# Substitutions in a minibinder against a Shimia SPINDLY-family protein

The target is a putative O-linked N-acetylglucosamine transferase of the SPINDLY family from Shimia, possibly just one domain of it.

Target sequence: MTLMKSALAVCLAATIAGPALSAGGGGETPKPKTVVCTDGKVFSESKGKCVVQQDSALTDEDYFKTLRSLAYAGENEAAQELLQLLNDPNSDLALTYWGFTHRRLGDVETGMAYYNKALQQNPDNILARSYMGQAFVEAGRLDLARTQLHEIRTRGGENTWAEASLSEAIKTGTTFNY

Starting binder, 68 residues: DEELQRDAERVIAAARAGDADEEEMAEALKQMMEAFEEPYGKKKMSPVMLSLFRQLMRLYPEYRAALA

A model of the two together, with the target as the first chain:
């Protein structure tokens, strides 16, 4: 009954203790980047509160912030519900998270197809390259993972999360799982 | 930011002393991921943040392996 090992513990430890992270304008920060909503709601930056899905105030940026948080919490099906609501459902960023969520739901083949589609639209998408590279690590294909790391580095991705996460996954042979 | 850095340093120190648990390390990693992933992952990390991130990424698999 070790419920506390799940992404739920991550949500409990979520530092919604005041908006103390990055969104505070030029001279101040930190404010939390992502407000956690309940009941499937999405935080609207323009309204400053959680609203129902499809509220007319929601932008694709609002949707991406929430769906990314859901995906990282392991709520991949909920993230996919929001992906379906994007105004631009075929952007390379949308395709990237379709790939991520399908992979985490166990459909690695579909996930990889989405990553490749994202890269066809934008070969410089280092986030998709990092996720795809991490999938190669999980599959034991370190040769292919190193190719993606090289691509990240040559496309301006040095010293980014995308580079560091893939580099460490290659070194340890494992990826971060929730 | 400075709060994220302090939290990561605390969790790393606790993990090296054997006092942190898997949930604390996972949370620290997730907070860093959310802070630096951005929509496209292009936000640069300072040398200090890169060092802390790499330390967490190496400690977390070792802690999970030790629990198995």

The site combines aromatic residues (Y72, W161, F176), charged ones (R68, D92, E168) and a loop from G156 to T160. All structures and effects here come from computational prediction, and real binding may differ.

Each variant is built on the best design so far, called the template, and compared with it. Substituted positions belong to the binder; their contact partners belong to the target unless stated otherwise.

## K to V at position 44, R to N at position 54

The binder's loop residue K44 hydrogen-bonds to the backbone of G156 and E158. R54, in helix 3, forms a salt bridge with E168. Do these substitutions reduce binding?

Prediction: Yes, sharply. No reliable complex emerges. The shorter side chains may not reach their partners, though their effects cannot be separated.

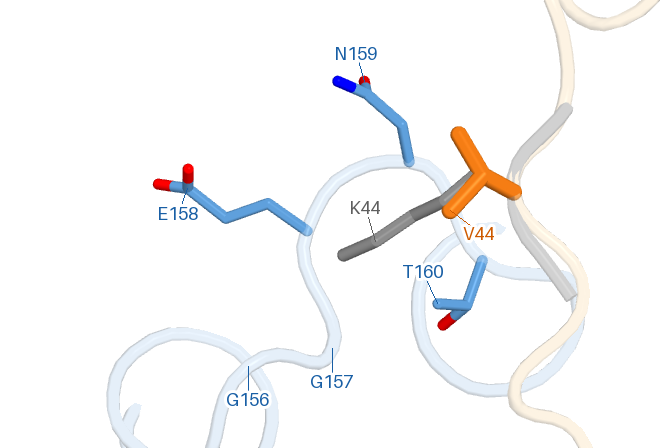
K to V at position 44 near target G156 to T160, with the old side chain gray, the new one orange and target residues blue. Dashes in these pictures mark polar contacts in a single prediction; the text follows the consensus of the predictions, so the two can differ.

## L to M at position 50

L50, in helix 3, rests against N159. Would one anticipate weaker binding with methionine?

Prediction: No, comparable binding is anticipated. M50 keeps N159 and adds A164, while binder Y60 leaves F176. One hydrophobic side chain seems to stand in for the other.

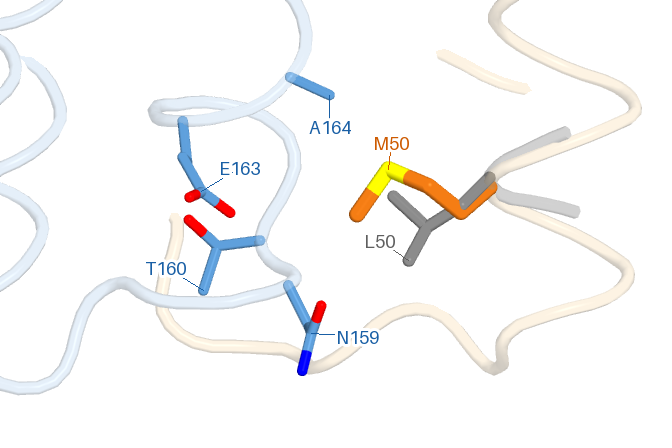
L to M at position 50, with target N159 and A164.

## Y to F at position 40

The loop residue Y40 hydrogen-bonds to D92 and lies against L93. Does phenylalanine make a stronger or a weaker candidate?

Prediction: Neither; it seems equivalent. F40 retains L93 but lacks the hydroxyl for the D92 bond, which appears dispensable.

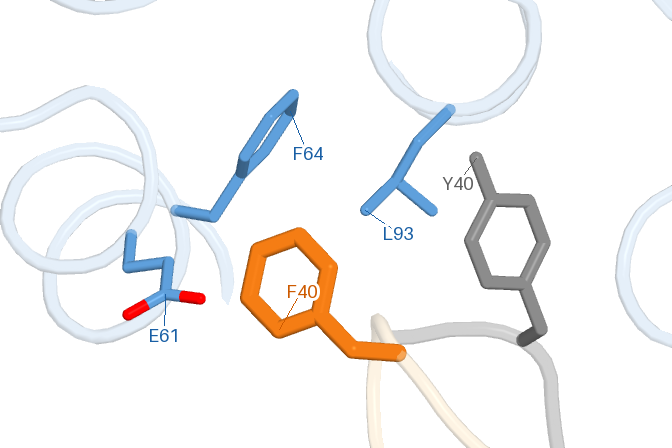
Y to F at position 40 near target L93, with the old binder overlaid on the new pose.

## Y to G at position 40

Glycine removes the whole side chain that meets D92 and L93. Does this reduce binding?

Prediction: No, binding holds. G40 only grazes I126, so the ring probably contributes little too.

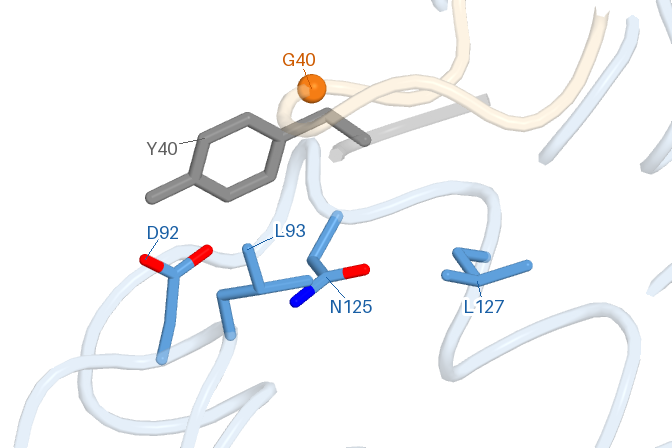
Y to G at position 40, with target D92 and L93.

## E to A at position 23, P to H at position 61

E23, in helix 2, has no stable partner, and P61, in helix 3, just brushes T174. Would one anticipate this variant binding less well?

Prediction: No, much better binding is anticipated, and it becomes the template. H61 packs against E168, T172 and T175 and hydrogen-bonds to T174, while A23 stays clear of the target. Histidine's added contacts are a plausible cause, but the binder also shifts and neither substitution is tested alone.

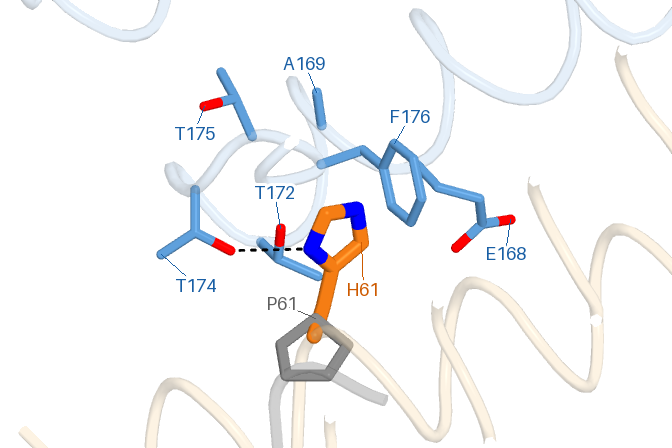
P to H at position 61, with target E168, T172, T174 and T175.

## S to L at position 46

The loop residue S46 lightly touches G27. Is the leucine variant a stronger or a weaker candidate?

Prediction: Much weaker, it seems, with no dependable placement on the target. Leucine may crowd the site or disturb the binder's loop.

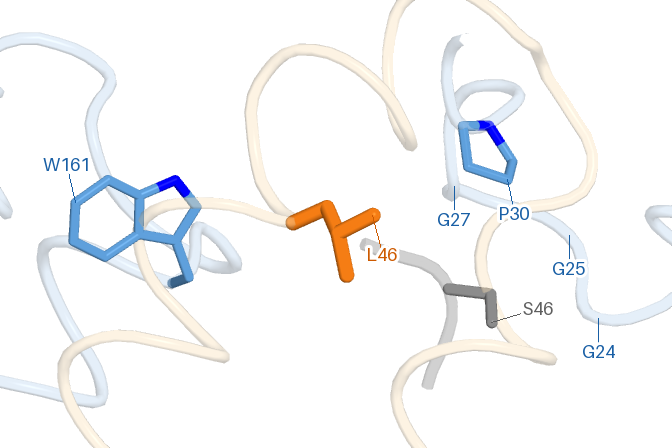
S to L at position 46 near target G27 and P30, with the variant overlaid on the earlier pose.

## K to A at position 42, R to S at position 58

The loop residue K42 leans on I126. R58, in helix 3, pairs with E168 but sits near the positive K171. Does shortening both reduce binding?

Prediction: Yes, it reduces it. A42 only skims I126 and T160, and S58 has no lasting contact. Lost packing, the lost salt bridge or both could be responsible.

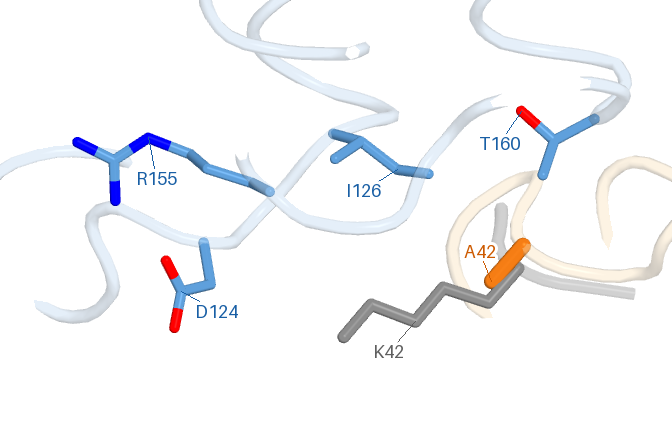
K to A at position 42, with target I126 and T160.

## F to L at position 36, E to F at position 37

F36, in helix 2, contacts P30. The loop residue E37 lies against R68, L127 and W161 and hydrogen-bonds to Y72 and Y97. Would one anticipate weaker binding?

Prediction: Yes, far weaker. L36 loses P30, and F37 keeps the packing without the hydrogen bonds. Binder A26 and L29 also leave F176. Either substitution could be behind the decline.

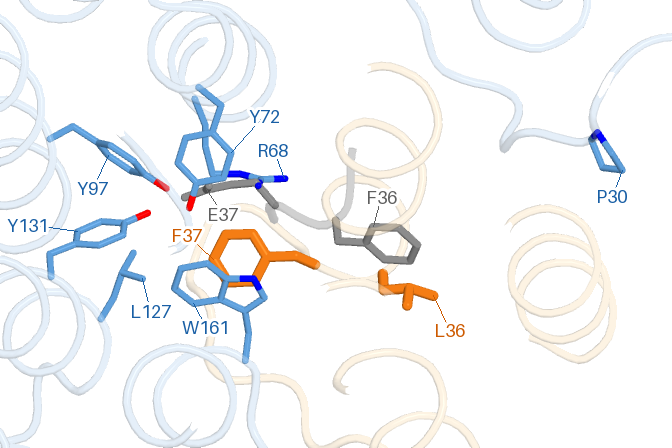
F to L at position 36 and E to F at position 37, with target P30, R68, Y97 and W161.

## K to R at position 44, R to H at position 54

In this template, K44 contacts E28 as well as the G156 and E158 backbone, and R54 pairs with E168. Is this variant a stronger or a weaker candidate?

Prediction: Neither; it looks equivalent. R44 gives up E28 but keeps the bonds to G156 and E158, and H54 hydrogen-bonds to E168. Preserving these polar links may be enough.

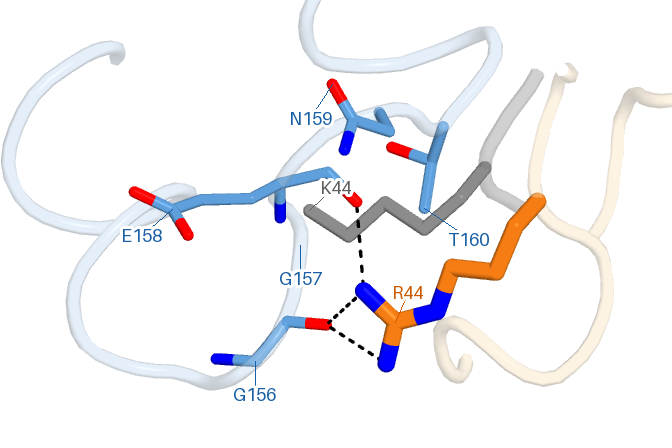
K to R at position 44 near target G156 and E158, with the old binder overlaid on the new pose.

## M to F at position 45, L to V at position 50

The loop residue M45 rests on W161 and makes a backbone hydrogen bond with N159, which L50 also touches. Do these substitutions reduce binding?

Prediction: No, binding holds. F45 keeps the backbone bond and spreads across N159, T160, W161 and A164, while V50 hardly reaches A164. The larger residue may compensate for the smaller.

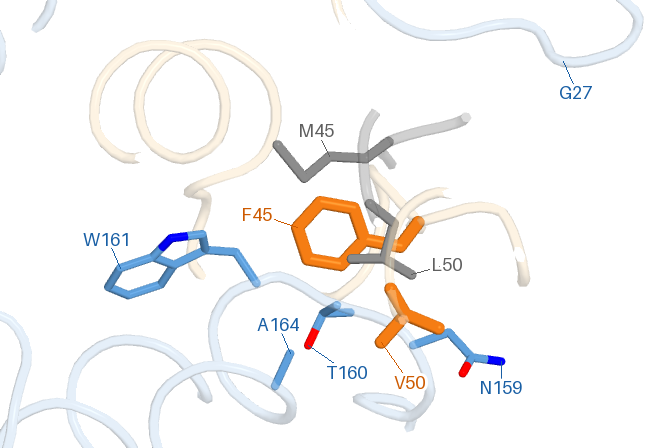
M to F at position 45 and L to V at position 50, with target N159, W161 and A164.

## K to Y at position 44

Tyrosine replaces the lysine that engages E28, G156 and E158. Would one anticipate weaker binding?

Prediction: Yes, much weaker. Y44 packs along E158 to T160 and still bonds to G156, but loses the E158 hydrogen bond. Since arginine is tolerated, this target loop probably prefers a flexible, positive donor for its backbone carbonyls.

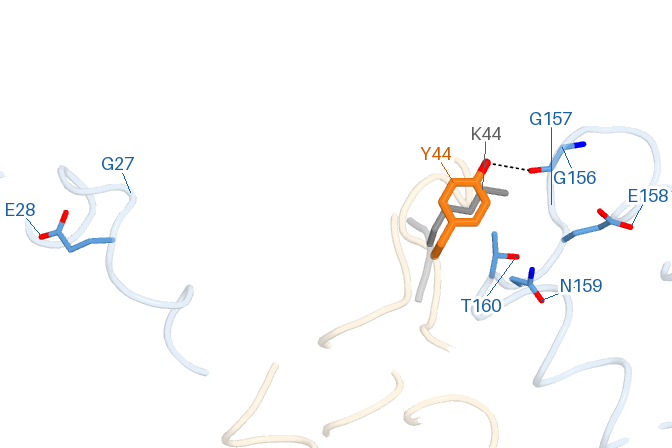
K to Y at position 44, with target E28 and G156 to T160.

## E to Y at position 34

E34, in helix 2, hydrogen-bonds to target T34 and, through its backbone, to K31. Does tyrosine make a stronger or a weaker candidate?

Prediction: Stronger, it seems, and this becomes the template, retaining A23 and H61. Y34 packs against Y72, as does binder M33 in the shifted pose. Covering that aromatic ring likely outweighs the lost polar contacts.

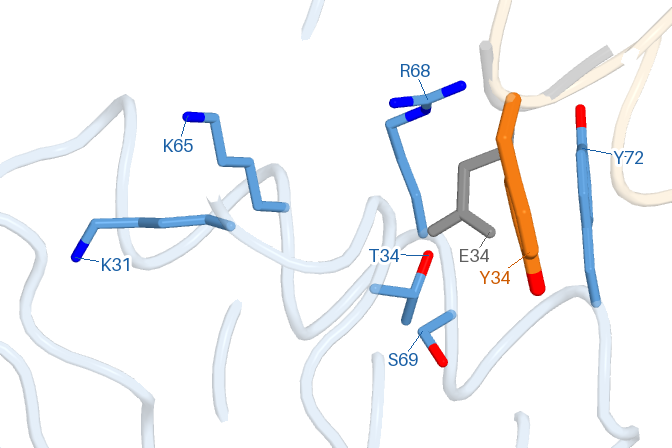
E to Y at position 34, with target K31, T34 and Y72.

## M to L at position 33

M33, in helix 2, nestles among Y72, W161 and Y178. Does leucine reduce binding?

Prediction: Yes, it reduces it. L33 makes a backbone hydrogen bond to W161 and moves onto F176, which binder A26, L29 and K30 all lose. A shorter, branched side chain may span this aromatic cluster poorly.

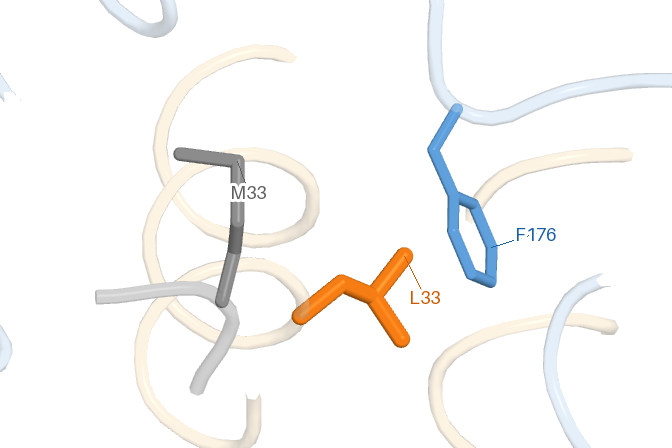
M to L at position 33 near target F176, with the old binder overlaid on the new pose.

## Y to L at position 34, E to Y at position 37

Y34 covers Y72, while E37 pairs with R68 and hydrogen-bonds to Y72, Y97 and Y131. Would one anticipate weaker binding?

Prediction: No, comparable binding is anticipated. L34 still covers Y72, and Y37 packs against R68, L127 and W161. The contacts do not explain why losing the polar network costs so little, but the result cautions against blaming that loss alone for the F37 variant's decline.

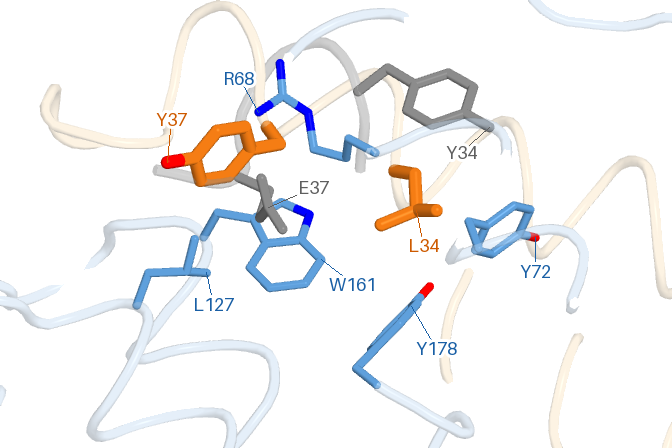
Y to L at position 34 and E to Y at position 37 near target R68, Y72 and W161, with the old binder overlaid on the new pose.

## A to E at position 35, Y to E at position 40

A35, in helix 2, has no regular partner, and Y40 hydrogen-bonds to D92. Is this variant a stronger or a weaker candidate?

Prediction: Far weaker, it seems. E35 grazes K31, E40 disengages, and binder P39 loses its backbone bond with I126. Because F and G are tolerated at position 40 in the starting design, repulsion from D92 is likelier than the missing tyrosine, although E35 may contribute.

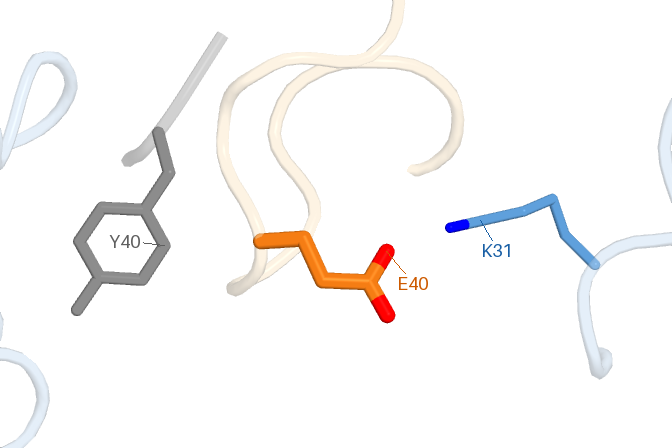
Y to E at position 40, with target K31 and the old binder overlaid on the new pose.

## M to R at position 33

Arginine replaces the methionine lying among Y72, W161 and Y178. Does it reduce binding?

Prediction: No, it increases it, and this becomes the template. R33 keeps that packing and adds a hydrogen bond to Y131. Unlike leucine, it offers length and a positive tip, which probably suits the surrounding aromatic rings.

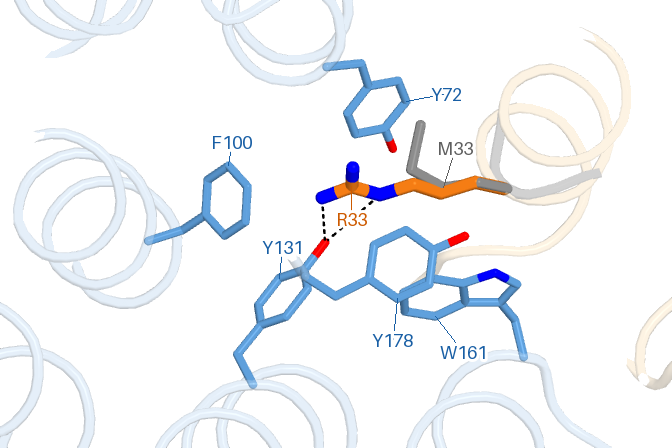
M to R at position 33 near target Y72, Y131, W161 and Y178, with the old binder overlaid on the new pose.

## What this target wants from a binder

The best design carries A23, R33, Y34 and H61. It is predicted to bind far better than the starting binder, with a confidently modelled interface.

Final binder: DEELQRDAERVIAAARAGDADEAEMAEALKQMRYAFEEPYGKKKMSPVMLSLFRQLMRLYHEYRAALA

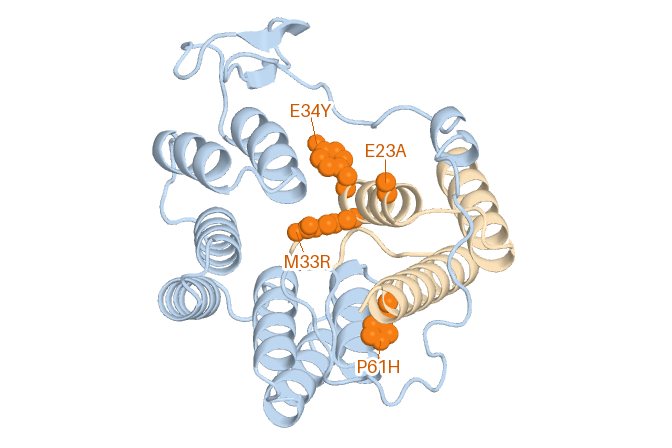
The final complex, with the target pale blue, the binder pale orange and side chains that differ from the start as orange spheres.

The predictions favor a long side chain at binder position 33, ideally arginine, among target Y72, Y131, W161 and Y178, and tyrosine at 34 to cover Y72. They favor lysine or arginine at 44 for the G156 and E158 backbone. Histidine at 61, introduced together with A23, extends the interface to T172 and T174.

In the modelled complex, binder A26, L29, M57 and Y60 supply hydrophobic contact with F176, and M45 and F53 with W161. Binder R54 and R58 pair with E168, and E37 links R68 to nearby target tyrosines, although Y37 is tolerated alongside L34. Positions 40 and 50 accept several uncharged residues.

The predictions disfavor leucine at 33 or 46 and tyrosine at 44. They also disfavor V44 with N54, A42 with S58, L36 with F37, and E35 with E40, without resolving which member of each pair is responsible.